# Reviewing a minibinder against 8-oxo-dGTP diphosphatase

The binder covered a patch of 8-oxo-dGTP diphosphatase where strands bearing aromatic side chains met the C-terminal helix. The middle was largely hydrophobic, with a polar loop and charged residues around the rim.

Target sequence: MTEVVAALIWDQNKFMICQRPDNKARGLLWEFVGGKVEPGETKEQALVRECQEELAITLNVGEVFMDVTHEYPDLTVHLTLFHATIREGIPQKLEHNDIRWITVDEIDQYEFCPADEEILRKLKVIM

Starting binder: MSEERELVEMAVQIAPIFLRSLAKKDPEEAEKLMEEVERAYNEEDPEEALRIAREIFKRIRELMQ

In silico complex, binder last:
């Protein structure tokens, strides 16, 4: 089982979604920014590192929103999603095909990775 | 824990994020809505608690248009 961290990054009433590159598994599907936890890192450290590498930003990492375990044909992912805000920097799409800020009402305009679907469903029910 | 209670707890996490932003523009409304967050958290009936939480977000959405 692969430990993955991701950030639900807020800017007022919008949150950031990122489109996977077409040359990777689940290419062109949308997701929350993040990546695998590396040996010797905490989950929070991994998240700060991933956002620096992928977006050139420094996060304020908040509380855990939820976690999800999802089984893909190629791996099983344990995803921990943190609330976050940007402390410093302007997001750049260094690894993603696209980056967008959306409201909860816009979720249905996008096709997301299966692992994220329950997270998005709960956001829609609450908000 | 019921799904309704779980959703209420998640709403209690999210609402303050929005309300801190709102408080810069309308501190009185932000304070009223924070009181409603506390009311939802303390409501013993999970379905009623979720109803209160969803009304909070409906109001937040109206104010942040």
């Amino acid at each position: 089982m692969t430990e993955v961290v991701a950030a639900l990054i807020w800017d007022q009433n919008k949150f950031m979604i990122c489109q996977r590159p077409d040359n990777k598994a689940r290419g062109l599907l949308w997701e929350f920014v993040g990546g695998k936890v590396e040996p010797g890192e905490t989950k929070e450290q991994a998240l700060v590192r991933e956002c620096q590498e992928e977006l050139a930003i420094t996060l304020n990492v908040g509380e855990v929103f939820m976690d999800v375990t999802h089984e893909y044909p190629d791996l099983t992912v344990h995803l921990t999603l943190f609330h976050a805000t940007i402390r410093e920097g302007i997001p750049q799409k260094l690894e993603h095909n696209d980056i967008r800020w959306i409201t909860v009402d816009e979720i249905d305009q996008y096709e997301f990775c299966p692992a994220d679907e329950e997270i998005l469903r709960k956001l829609k029910v609450i908000m | 824990m019921s799904e309704e209670r779980e959703l209420v707890e998640m709403a209690v996490q999210i609402a303050p994020i929005f309300l801190r932003s709102l408080a810069k523009k309308d501190p009185e409304e932000a304070e009223k809505l924070m009181e409603e967050v506390e009311r939802a958290y303390n409501e013993e009936d999970p379905e009623e608690a979720l109803r209160i939480a969803r009304e909070i977000f409906k109001r937040i959405r109206e104010l942040m248009q």

The target's W10, F65, I126 and M127 formed the middle, bordered by Q12, N13, E63, H83, D105, R121 and K122. The binder lay across them with its first and third helices.

Every structure and outcome here reflects a computed view of the interface, not a laboratory measurement. Each mutant was compared with its parent, the best design up to that point, and its swaps were discarded unless described as kept.

## L7→F, R54→S and R61→K

The binder's L7 rested against the target's K122 and I126. Its R54 and R61 hydrogen-bonded to the backbone of V125 and M127 respectively, and R61 also formed a salt bridge with D105. Carrying these swaps, the binder was predicted to interact far more weakly than its parent. No reliable pose emerged. Losing the arginines' hydrogen bonds may have mattered, but the swaps could not be judged separately.

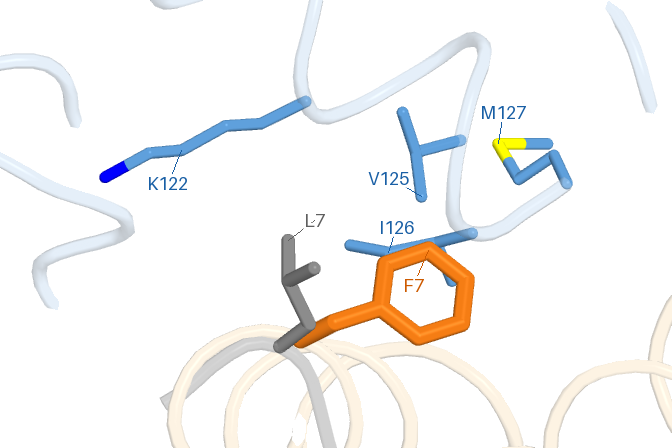
L7→F laid onto the parent's pose, with the old side chain gray, the new one orange and target residues K122, V125, I126 and M127 blue. These views use one predicted model apiece and draw its polar contacts as dashes; the description keeps to bonds found in a majority of the models.

## F18→Q

On the first helix, F18 touched the target's W10, N13 and M127. Placed in the parent, F18→Q shifted predicted binding favorably by a large margin, and it was kept. Q18 retained W10 and N13 but left M127, while the binder's S21 gained contact with Q12. A slimmer, polar side chain probably suited the edge of this loop better than a phenyl ring.

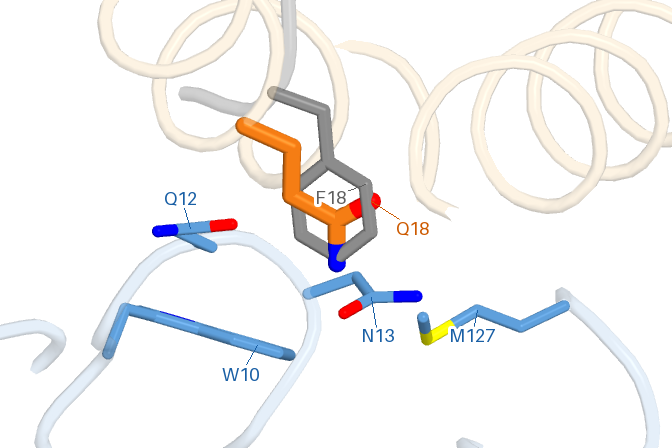
F18→Q beside the target's W10, Q12, N13 and M127.

## A11→H, F57→Y and M64→L

The binder's A11 grazed the target's I126, F57 lay against I126 and M127, and M64 met Q12 and N13. Relative to the parent, this mutant was expected to bind far worse. H11 and L64 kept the same partners, but Y57 lost I126, while the binder's L7 gained V125 and Q18 gained Q12. Poorer packing at position 57 was a plausible cause, though this mutant did not isolate it.

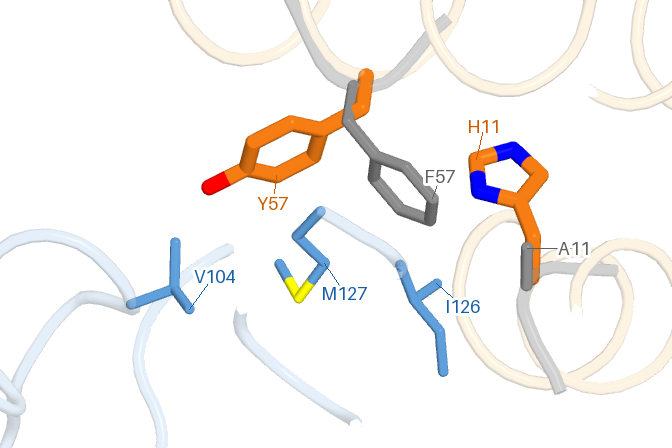
F57→Y and A11→H near the target's V104, I126 and M127.

## I14→V, I60→Y and M64→Q

The binder's I14 sat among the target's W10, F65 and M127, I60 brushed N13, and M64 touched Q12 and N13. Together, the swaps sharply lowered predicted affinity. The mutant could not be placed with confidence, so no contacts were available to explain the loss.

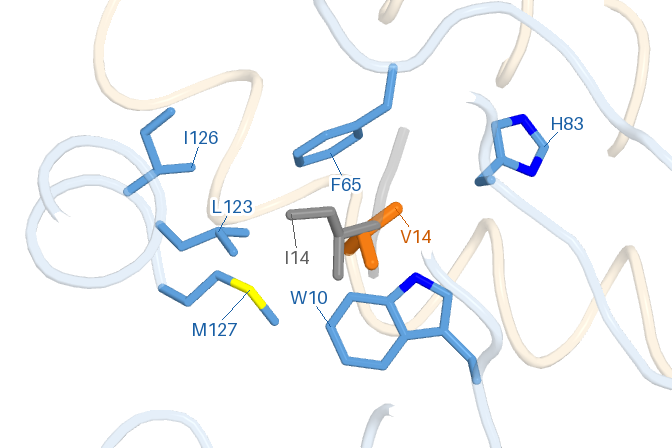
I14→V among target residues including W10, F65 and M127.

## M10→L, I14→V and M64→F

The binder's M10 reached the target's F65, M66, K122 and I126, I14 met W10, F65 and M127, and M64 lay along Q12 and N13. The takeaway for this combination was that predicted binding improved, and all three swaps were kept.

L10 touched only F65, V14 retained W10 and F65, and F64 stayed on the loop. The binder's L7 gained V125, and A11 settled against I126. Shorter side chains may have let the first helix seat more snugly, but no single swap could take the credit. I14→V had also appeared in the previous mutant, so valine was tolerated in at least some company.

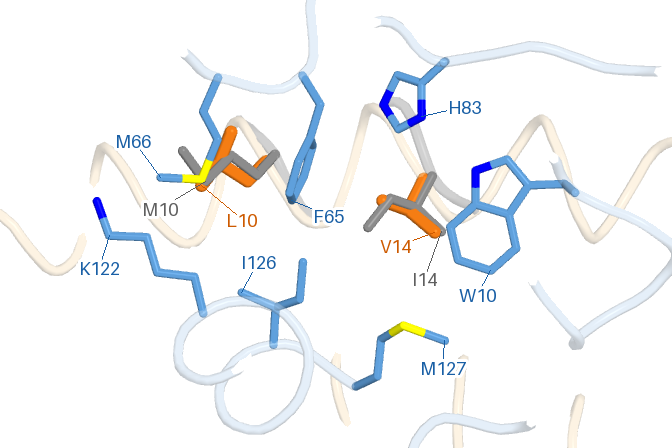
I14→V and M10→L with target residues including W10, F65, K122 and I126.

## F57→Y

On the third helix, F57 covered the target's I126 and M127. With tyrosine there, modelled engagement faded greatly. Y57 still touched both residues, so the contacts did not explain the result. One possibility was that its hydroxyl was costly to bury against nonpolar side chains.

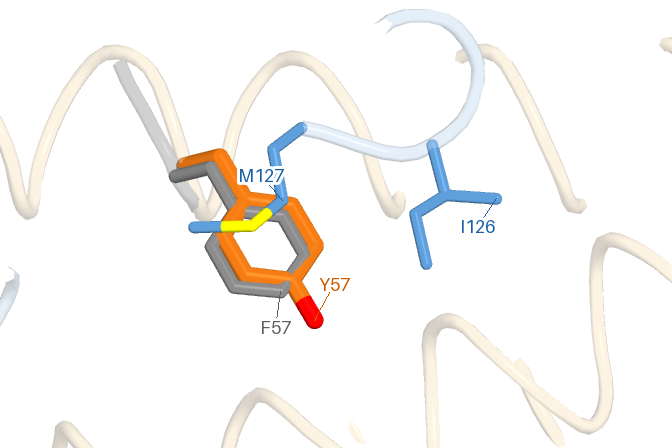
F57→Y against the target's I126 and M127.

## F64→H

Near the binder's C-terminus, F64 leaned on the target's Q12 and N13. Carrying F64→H, the binder formed a weaker predicted interaction than its parent. H64 kept both contacts and hydrogen-bonded to Q12, as did the binder's K25. Hydrogen bonds at a rim compete with water, and these may have been worth less than the phenyl ring's packing.

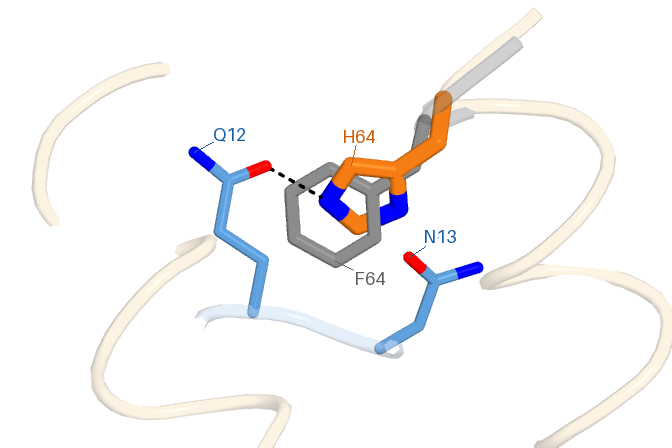
F64→H beside the target's Q12 and N13.

## E3→R

Early in the first helix, E3 formed a salt bridge with the target's R121. In the parent, E3→R caused a large unfavorable shift in computed binding. R3 found no lasting partner. The reversal removed an attraction and probably introduced repulsion between the arginines.

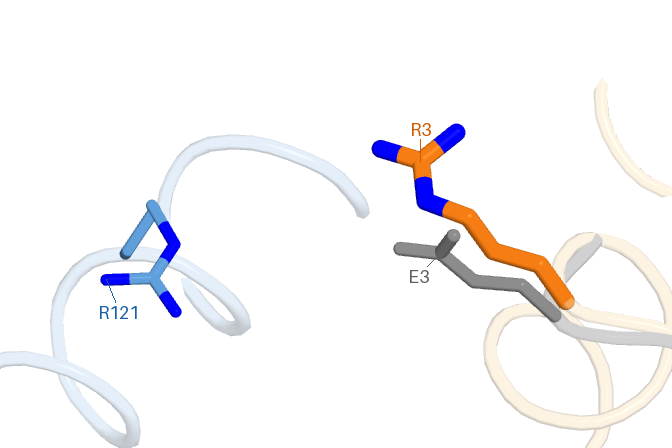
E3→R near the target's R121.

## L10→I

The binder's L10 rested on the target's F65. Relative to the parent, L10→I was predicted to bind worse. I10 kept F65 and added K122, and the binder's V14 gained M127, so lost contacts were not the explanation. Isoleucine branches next to the backbone and may have fitted this helical position less comfortably.

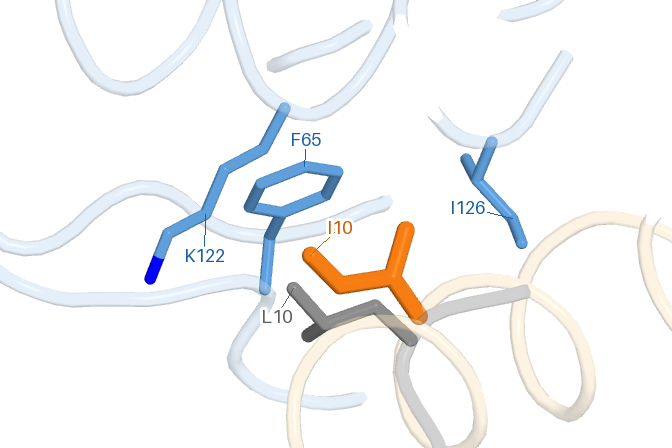
L10→I with the target's F65, K122 and I126.

## E6→A, L7→M and L10→I

The binder's E6, originally salt-bridged to the target's K122, now only skimmed it. L7 touched K122, V125 and I126, and L10 touched F65. These swaps greatly lowered modelled affinity. A6 made no stable contact, M7 kept leucine's partners, and again I10 added K122 and V14 added M127. The drop exceeded that for L10→I alone, suggesting a further cost from the lost negative charge, the more flexible methionine or both.

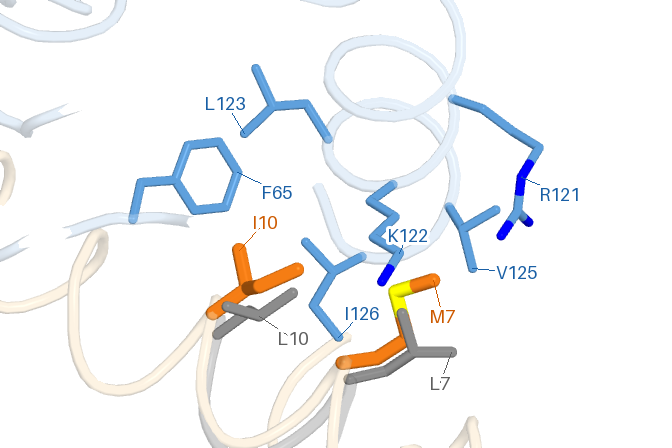
L7→M and L10→I near target residues including F65, K122, V125 and I126.

## R61→E

From the third helix, R61 linked the target's D105 side chain and M127 backbone. The takeaway for R61→E was a steep deterioration in predicted binding. The mutant's placement was uncertain. Glutamate could not donate arginine's hydrogen bond and would probably have repelled D105.

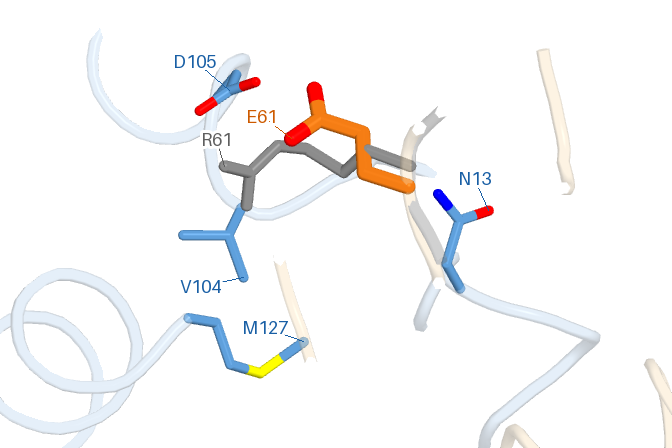
R61→E near the target's N13, V104, D105 and M127.

## L7→I

The binder's L7 lay along K122, V125 and I126 of the target's last helix. The L7→I mutant's engagement was predicted to fade. I7 lost K122, the binder's A11 left I126, and the salt bridge from E3 to R121 disappeared. Moving the side chain's branch point seemed to disturb the neighboring helical turns too.

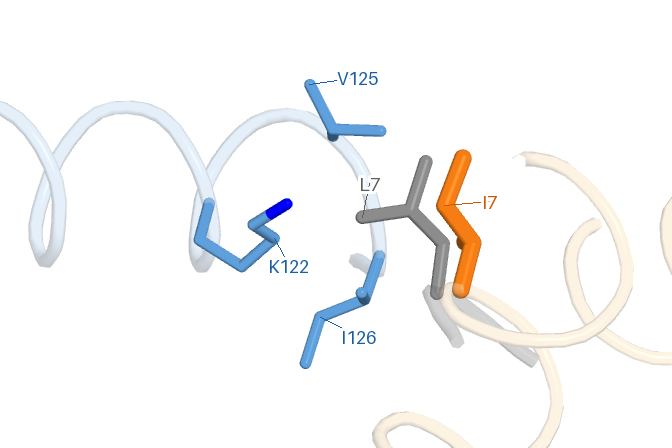
L7→I against the target's K122, V125 and I126.

## Q18→W, R61→Y and F64→A

The binder's Q18 touched the target's W10 and N13, R61 held D105 and the M127 backbone, and F64 covered Q12 and N13. Carrying these swaps, the binder formed a far weaker computed interaction than its parent. It adopted no convincing pose. Bulk at 18, lost charge at 61 and lost packing at 64 could each have contributed.

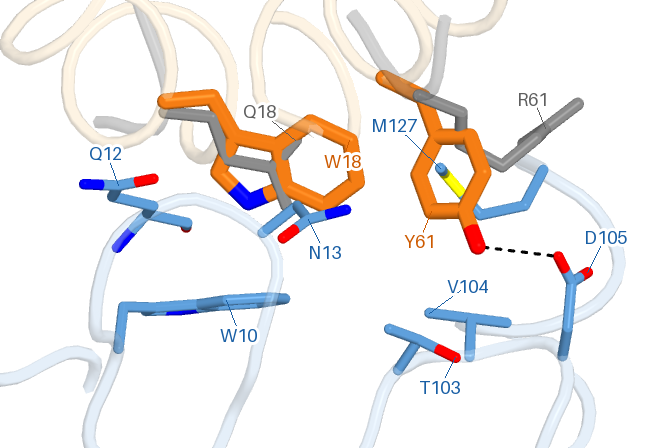
Q18→W and R61→Y with target residues including W10, N13, D105 and M127.

## I60→E

On the third helix, I60 made only glancing contact with the target's N13. Placed in the parent, I60→E shifted predicted binding very unfavorably. No dependable arrangement emerged, and so light a contact hardly explained the loss. Isoleucine may have supported the binder's own helical packing, which a charge could disrupt.

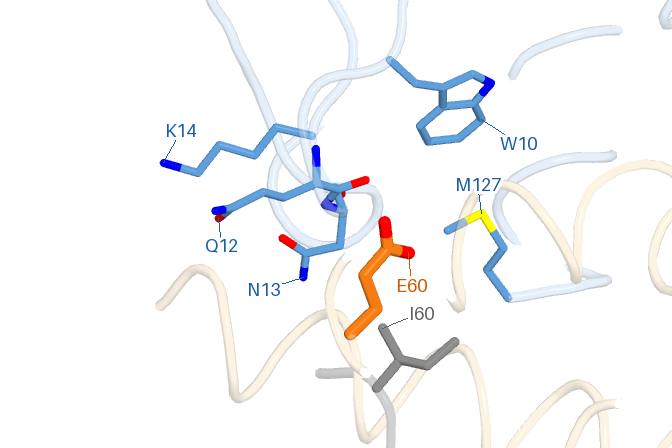
I60→E laid onto the parent's pose, near the target's W10, Q12, N13, K14 and M127.

## L50→F

Earlier in the same helix, L50 just reached the target's I126. Relative to the parent, L50→F was expected to bind worse. F50 pressed against V125, and the binder's L10 and V14 gained M66 and M127 respectively, but R54 lost its hydrogen bond to the V125 backbone. The larger ring may have displaced a more useful interaction than those it added.

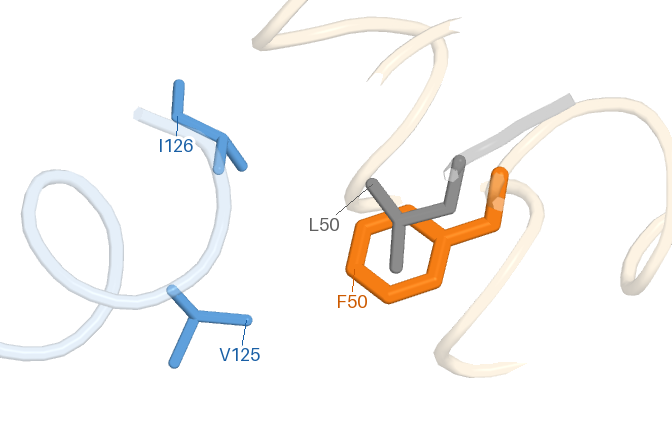
L50→F beside the target's V125 and I126.

## I17→A, Q18→N and F64→L

The binder's I17 sat against the target's W10 and H83, Q18 against W10 and N13, and F64 against Q12 and N13. These swaps lowered predicted affinity severely. The pose was left unresolved. All three side chains became smaller, which probably thinned the packing around W10 and the loop, though their separate effects were unknown.

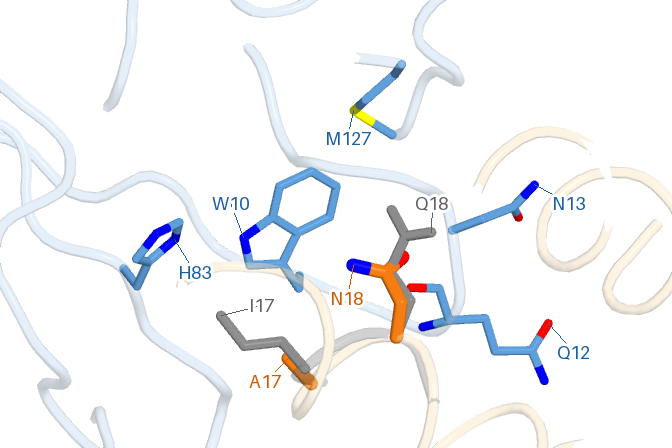
Q18→N and I17→A laid onto the parent's pose, near the target's W10, Q12, N13, H83 and M127.

## M10→L, I14→V, F18→Q and M64→F together

The best design overall carried these four swaps. It had a confidently modelled interface and was predicted to bind far better than the start.

Final binder: MSEERELVELAVQVAPIQLRSLAKKDPEEAEKLMEEVERAYNEEDPEEALRIAREIFKRIRELFQ

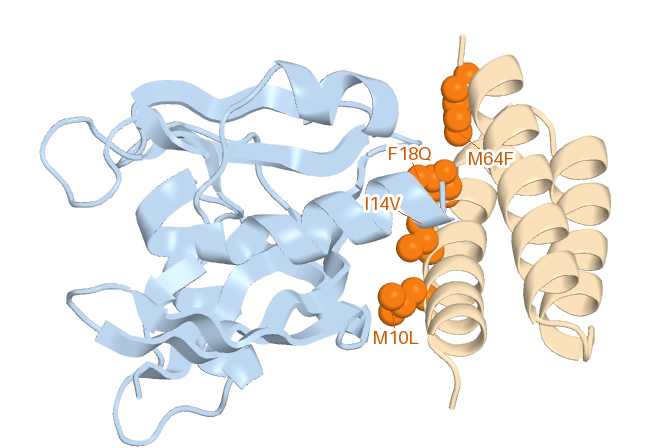
The final complex, with the target pale blue, the binder pale orange and side chains that differ from the start as orange spheres.

## What this target wanted from a binder

The predictions favored a closely fitted nonpolar center. The binder's L7, A11 and F57 covered the target's C-terminal stretch, while L10, V14 and I17 covered its aromatic strand residues. Single swaps supported leucine over isoleucine at 7 and 10, and phenylalanine over tyrosine at 57. Beside the target's Q12 and N13, the preference depended on position: glutamine outdid phenylalanine at binder position 18, whereas phenylalanine outdid histidine at 64.

At the rim, the predictions favored complementary charges, with the binder's E3 facing R121 and its R61 facing D105. The binder's R54 hydrogen-bonded to the V125 backbone, and its Q13 to E63, H83 and the V64 backbone, although R54 was never swapped alone and Q13 never at all.

The predictions argued against reversing either salt-bridging charge, placing an acid at binder position 60 or putting a bulky ring at 50. Extra contacts alone were a poor guide, since several mutants gained them and still lost predicted affinity.